# Editing a minibinder against a HIRAN domain-containing protein

Our starting design is a 63-residue minibinder with three helices and one strand, which lies along a strand of its target, a bacterial HIRAN domain-containing protein.

Target: MIFYFSIVIIMKYLHFLHCNVAGFSFAEGIFIFEQLKIGADLELVYEPENPYDTHAIAVYFKKTKIGYIPRSDNKEISKLLEAGYGDILVAKINRVSPEEHPENQIGIVVFLKTKSKK

Starting design: MSKLERRVRKAVKELLEQGRSAEEAGEIVMIVIVEDDNEESREMALEILEEYYPDVKFRIEEQ

This is the structural model for those sequences.
Amino acid sequence: MIFYFSIVIIMKYLHFLHCNVAGFSFAEGIFIFEQLKIGADLELVYEPENPYDTHAIAVYFKKTKIGYIPRSDNKEISKLLEAGYGDILVAKINRVSPEEHPENQIGIVVFLKTKSKK
Amino acid sequence: MSKLERRVRKAVKELLEQGRSAEEAGEIVMIVIVEDDNEESREMALEILEEYYPDVKFRIEEQ
């Protein structure tokens, strides 16, 4: 008989959306590409003064802006951030594809934090 | 082998090579499959995890 160590994976977040990082072609993520790993935490920053899109949401890895949430996906997140609910959002890298076009190299997922049930 | 299965297998191999714990690997693999999260993809992910962490039994709980 072989002893097994058991691990429970707890699904504590709700999937909100997933997308590619838009504008990766022109941002600084390429300079730290080797640090961009699946599971890495990202920060979402609302840019209401962005001259190209008043719903723009910048994506940061640590101090580096790596691009934006695509225009097609940014409306709901921008409303949450504008309303001050950014603390319920969790963003992580879920795909790194160095062989693809730069606009398709970094996939991210955004989750909503959940309250624990008793 | 499906595209998602290749992604999961690649991810788990890399995590093991990095010396990541089985607990960390389990959490990260669930992030990998999130785009196609269903009973089949979860079962596939657990099978791959157990292939690379053979002394570990994984299961998933919803919170």

Every structure and outcome here is computed, and none is measured.

Residues are the binder's unless marked as the target's. Positions 55, 57, 59, 61 and 63 form a ladder of backbone hydrogen bonds with target Phe5, Ile7, Ile9 and Met11. The second helix rests against target Ile38, Lys92, Asn94 and Phe111. Each step edits the incumbent, the best design so far, and only improvements carry forward.

## Step 1: Val34 to Ala, Glu62 to Asp

Val34, in the second helix, touches target His15, Val109 and Phe111, while Glu62, on the strand, touches target Met11. Does shortening both improve binding?

Prediction: Yes, greatly, and both edits stay. Ala34 keeps target Val109 and Phe111, while Asp62 only grazes target Met11. Smaller side chains may let the surfaces settle together, though the contacts alone do not explain the gain.

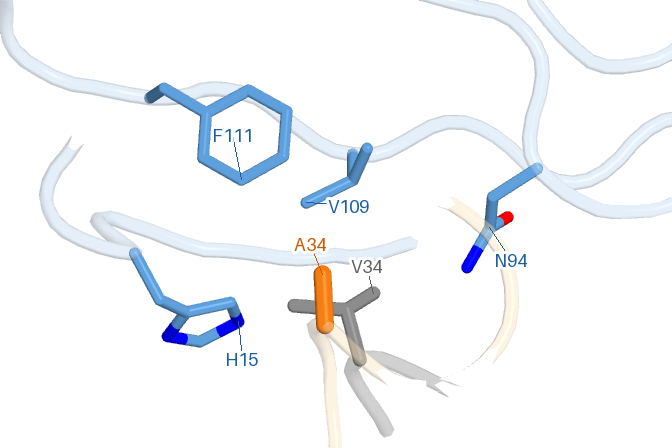
Val34 to Ala beside target His15, Val109 and Phe111, with the old side chain gray, the new one orange and target residues blue. Here and below, any dashes link polar atoms that lie close in one sampled model; some don't hold up in repeat predictions, and the text doesn't count them.

## Step 2: Ile31 to Tyr, Leu46 to Lys

Ile31, in the second helix, meets target Gly39, Lys92 and Asn94. Leu46, in the third, brushes target Ile9. Do these edits damage the interface?

Prediction: No, binding likely benefits, and both stay. Tyr31 keeps target Gly39 and Lys92, adds target Tyr13 and Phe111, and hydrogen-bonds through its backbone to target Asn94. Lys46 makes no lasting contact. The broader ring plausibly helps, though it is not tested alone.

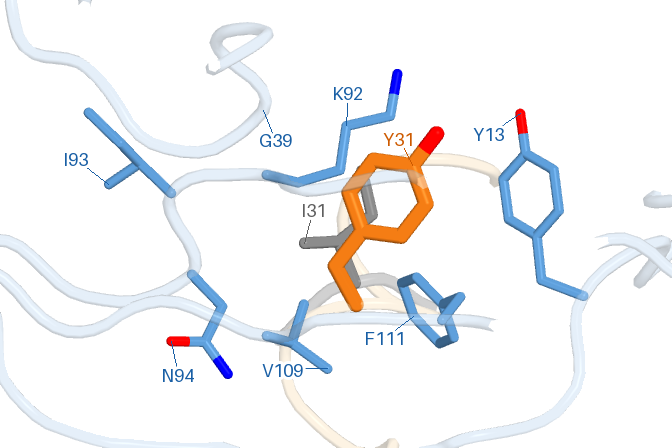
Ile31 to Tyr among target Tyr13, Gly39, Lys92, Asn94 and Phe111.

## Step 3: Asp55 to Glu, Gln63 to Asn

Flanking the strand, Asp55 pairs with target Phe5, and Gln63 pairs with target Met11 while touching target Ile10, Lys12 and Ser116. Does binding go up, go down or stay flat?

Prediction: Down, sharply. Neither new residue holds the target, and Phe58 and Ile60 leave target Ile9. The strand seems to loosen in this combination, though why such mild edits would do that is unclear.

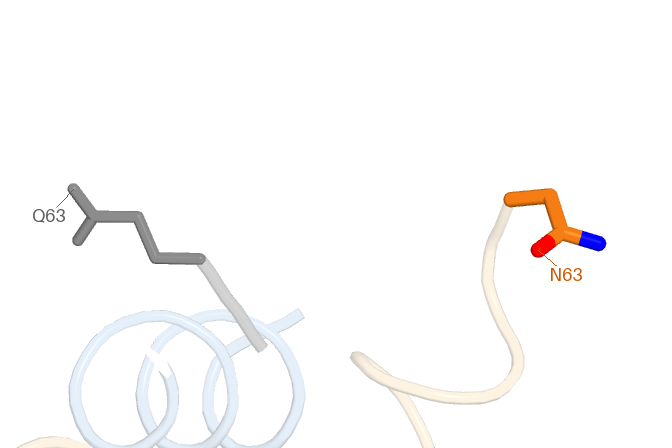
Gln63 to Asn, with the old binder laid onto the new pose.

## Step 4: Leu15 to Ile, Glu61 to Asp

Leu15, in the first helix, touches target Ile38. Glu61 lies against target Val8 and pairs with target Ile9 and Met11. Is binding preserved, improved or reduced?

Prediction: Reduced. Both positions keep their contacts, but others go, including Arg7's hydrogen bond to target Asn94. Isoleucine may suit a helix less well, or aspartate a strand.

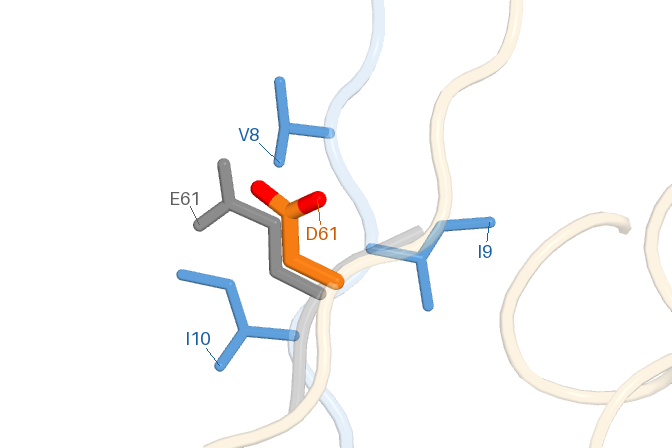
Glu61 to Asp beside target Val8, Ile9 and Ile10.

## Step 5: Glu14 to Gln, Ile28 to Gly, Gln63 to Asn

Glu14, in the first helix, has no steady partner. Ile28, in the second, touches target Ile38 and Gly39, and Gln63 ends the ladder. Gain, loss or wash?

Prediction: Gain, and all three edits stay. Gln14 hydrogen-bonds to the backbone of target Val96, Gly28 skims target Ile38, and Asn63 holds the ladder this time. Lys10 gains a salt bridge with target Glu99, and Gln18 reaches target Lys37. Less bulk at position 28 may let the first helix approach, but no edit earns the credit alone.

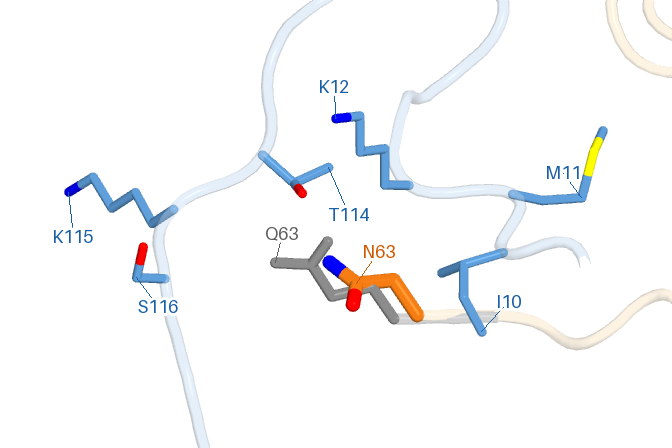
Gln63 to Asn near target Ile10, Met11 and Lys12.

## Step 6: Gln14 to Trp, Met30 to Ser, Asn63 to Met

Gln14 bonds to target Val96 and Asn63 to target Met11. Met30, in the second helix, covers target Ile9 and Met11. Do these edits help or hurt?

Prediction: They hurt badly. Trp14 leans on target Val96 and Pro98 without the hydrogen bond, Ser30 loses target Ile9, and Met63 loses its backbone pairing. Any of these losses could contribute.

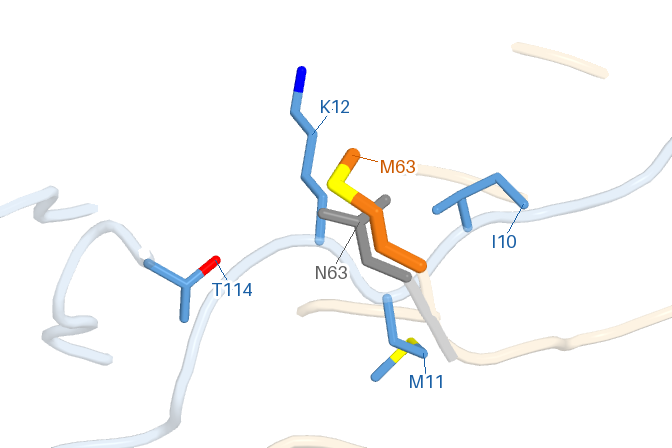
Asn63 to Met near target Ile10, Met11 and Lys12.

## Step 7: Leu4 to Met, Asp55 to Glu, Lys57 to Arg

Leu4, in the first helix, has no regular target contact. Asp55 pairs with target Phe5, and Lys57 with target Phe5 and Ile7 while touching target Tyr4. Does this version improve on the incumbent?

Prediction: No, binding is on a par. Met4 stays unengaged and Arg57 adds a hydrogen bond to target Tyr4. The ladder survives, which probably matters more.

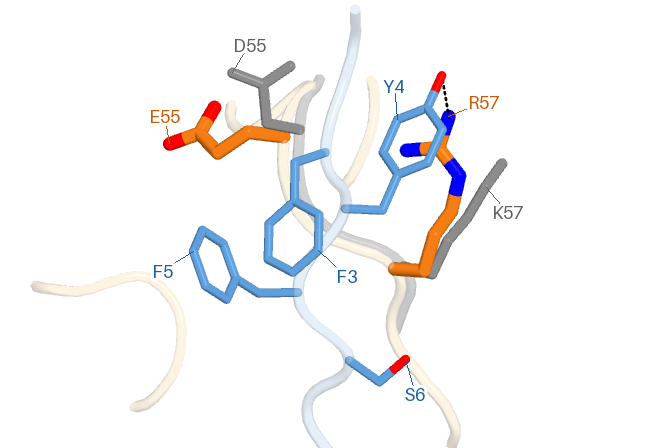
Lys57 to Arg and Asp55 to Glu beside target Tyr4 and Phe5.

## Step 8: Val56 to Ser, Lys57 to Arg

On the strand, Val56 rests on target Ile7 and Lys57 on target Tyr4. Does replacing them damage the interface?

Prediction: No, binding likely holds. Ser56 makes only glancing contacts, and Arg57 again bonds to target Tyr4. Valine's packing appears dispensable, at least alongside arginine.

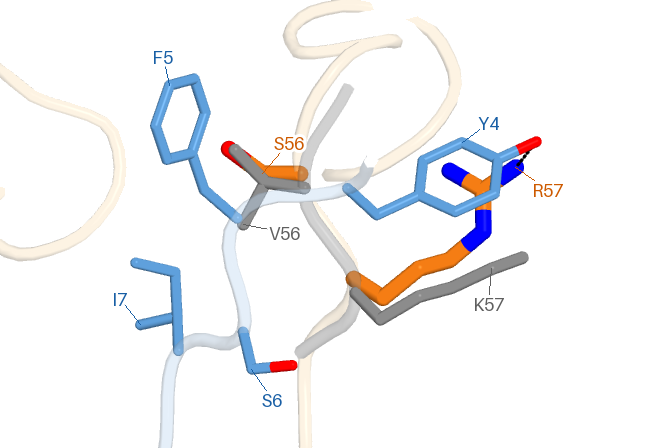
Lys57 to Arg and Val56 to Ser along target Tyr4 through Ile7.

## Step 9: Gln14 to Tyr, Asp37 to Glu, Ile60 to Met

Gln14 bonds to target Val96, the loop residue Asp37 grazes target Met11, and Ile60 covers target Ile9 and Met11. Up, down or flat?

Prediction: Far down. Tyr14 touches target Ile38 and Val96 but makes no hydrogen bond, Glu37 is unengaged, and Met60 keeps only target Ile9. Losing the amide, or a strand-favoring branched side chain, may be costly.

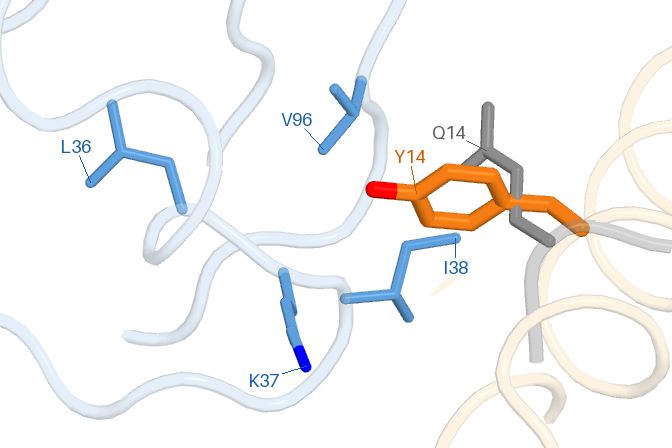
Gln14 to Tyr near target Lys37, Ile38 and Val96.

## Step 10: Asp55 to Glu, Val56 to Ser, Glu61 to Lys

Asp55 pairs with target Phe5, Val56 touches target Ile7, and Glu61 touches target Val8 from within the ladder. Is binding preserved, improved or reduced?

Prediction: Preserved. Ser56 sits loosely, but Glu55 and Lys61 keep their backbone bonds. Reversing the charge at position 61 is probably tolerated because that pairing needs no charge.

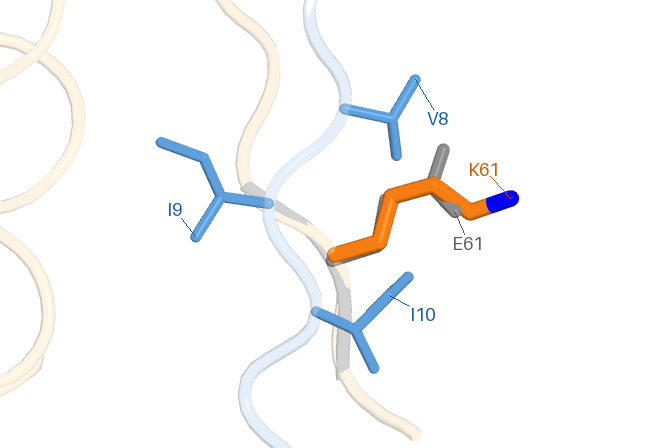
Glu61 to Lys beside target Val8, Ile9 and Ile10.

## Step 11: Gln14 to Val, Lys57 to Trp

Gln14 bonds to target Val96, and Lys57 lies against target Tyr4. Gain, loss or wash?

Prediction: A large loss. Trp57 keeps its pairing and adds target Ser6, whereas Val14 loses hold of the target. Suspicion again falls on the missing amide, although tryptophan's bulk cannot be excluded.

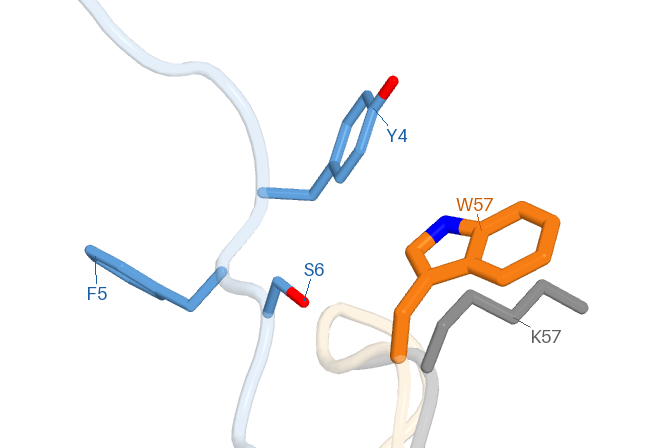
Lys57 to Trp beside target Tyr4, Phe5 and Ser6.

## Step 12: Ile48 to Val, Glu61 to Lys

Ile48, in the third helix, has no stable target contact, while Glu61 pairs with target Ile9 and Met11. Would these edits help or hurt?

Prediction: Neither, really. Val48 remains uninvolved and Lys61 reproduces glutamate's contacts, again suggesting that charge matters little here.

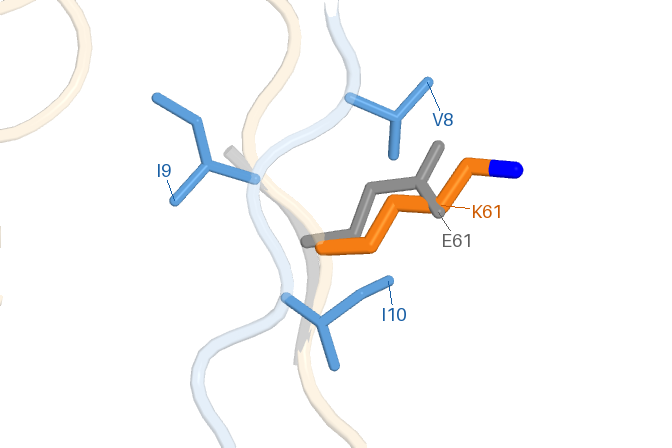
Glu61 to Lys opposite target Val8, Ile9 and Ile10.

## Step 13: Met30 to Tyr, Arg59 to Phe, Asn63 to Met

Met30 covers target Ile9 and Met11, Arg59 pairs with target Ile7 and Ile9, and Asn63 pairs with target Met11. Does binding improve on the incumbent's?

Prediction: No, it declines steeply. The binder shifts and much of the ladder breaks. Tyr30 keeps only target Ile9, Phe59 moves to target Tyr4, Phe5 and Ser6, and Met63 comes away. The new rings may not fit the original strand alignment.

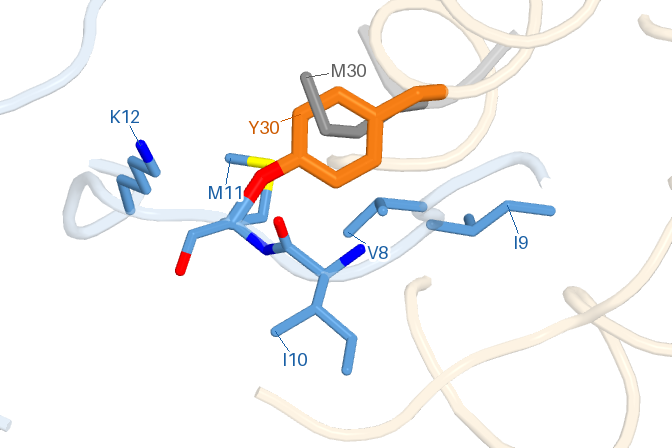
Met30 to Tyr near target Val8 through Lys12.

## Step 14: Lys57 to Arg, Glu61 to Lys

Both positions belong to the ladder, with Lys57 touching target Tyr4 and Glu61 target Val8. Does the interface suffer?

Prediction: No, binding likely holds. Both keep their contacts, and Arg57's extra hydrogen bond to target Tyr4 brings no evident benefit.

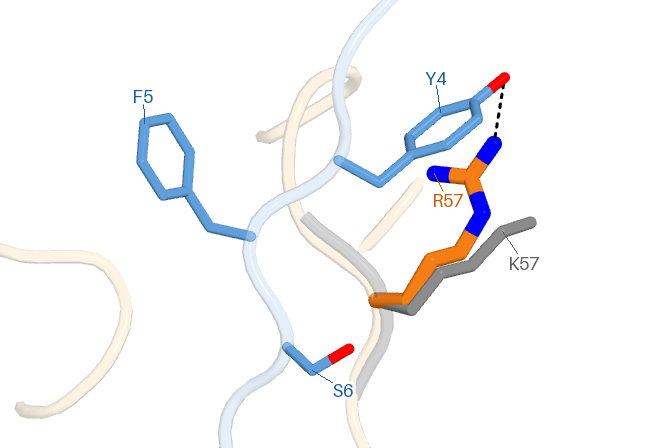
Lys57 to Arg beside target Tyr4, Phe5 and Ser6.

## Step 15: Lys57 to Arg, Arg59 to Thr, Asn63 to Leu

Together, the old residues pair with target Phe5, Ile7, Ile9 and Met11. Up, down or flat?

Prediction: Flat. All three replacements keep their backbone bonds, and Leu63 still touches target Ile10 and Lys12. Quite different side chains can apparently support the same pairing.

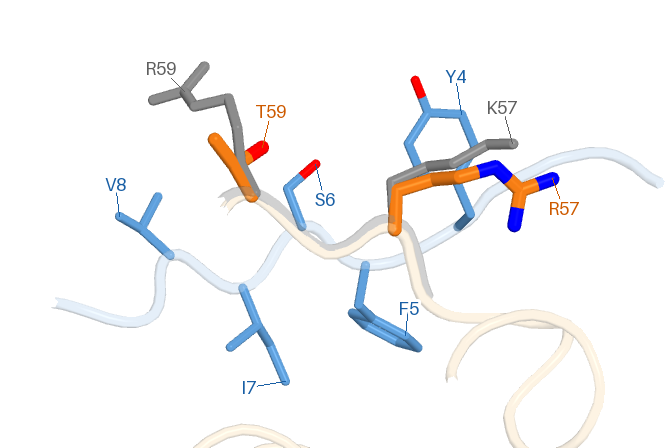
Lys57 to Arg and Arg59 to Thr along target Tyr4 through Val8.

## Step 16: Gln18 to Glu, Arg20 to Lys, Pro54 to Ile

Gln18, in the first helix, touches target Lys37. In the loops, Arg20 bonds to the backbone of target Ile38 and Pro54 brushes target Tyr4. Is binding preserved, improved or reduced?

Prediction: Reduced. Glu18 gains a salt bridge with target Lys37, and Ile54 meets target Phe5 and Ile7. But the binder shifts, Lys20 disengages, and the bonds from Gln14 to target Val96 and from Lys57 to target Phe5 break. Those losses probably outweigh the gains.

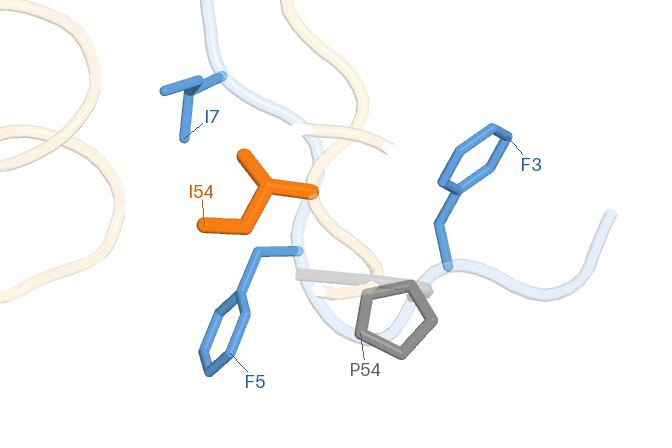
Pro54 to Ile near target Phe3, Phe5 and Ile7, with the old binder laid onto the new pose.

## What does this target want?

The best design comes from step 5 and is predicted to bind far better than the start. It carries Glu14 to Gln, Ile28 to Gly, Ile31 to Tyr, Val34 to Ala, Leu46 to Lys, Glu62 to Asp and Gln63 to Asn.

Final design: MSKLERRVRKAVKQLLEQGRSAEEAGEGVMYVIAEDDNEESREMAKEILEEYYPDVKFRIEDN

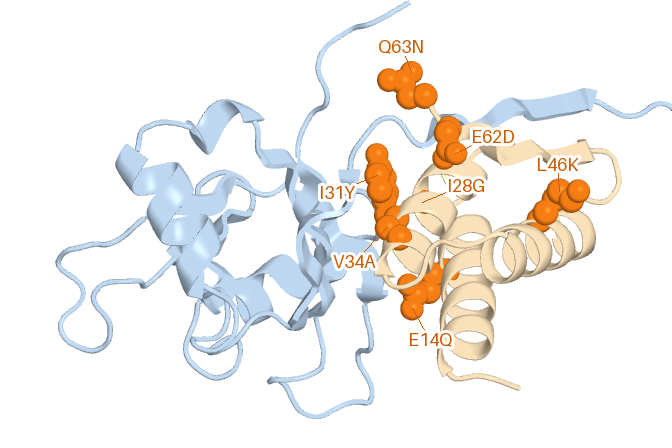
The final complex, with the target pale blue, the binder pale orange and side chains that differ from the start as orange spheres.

The predictions favor an unbroken backbone ladder from positions 55 through 63 to target Phe5 through Met11. They accept lysine or arginine at 57, arginine or threonine at 59, and glutamate or lysine at 61. Hydrophobic Met30, Phe58 and Ile60 cover the target's Ile7, Ile9 and Met11.

On the helices, they favor small residues at 28 and 34, tyrosine at 31 against target Lys92 and Phe111, and glutamine at 14 bonding to target Val96. Each preference is inferred from edits made in groups.

They disfavor combinations that put aromatic or hydrophobic residues at 14, replace Met30, or buy new contacts at the cost of backbone pairing.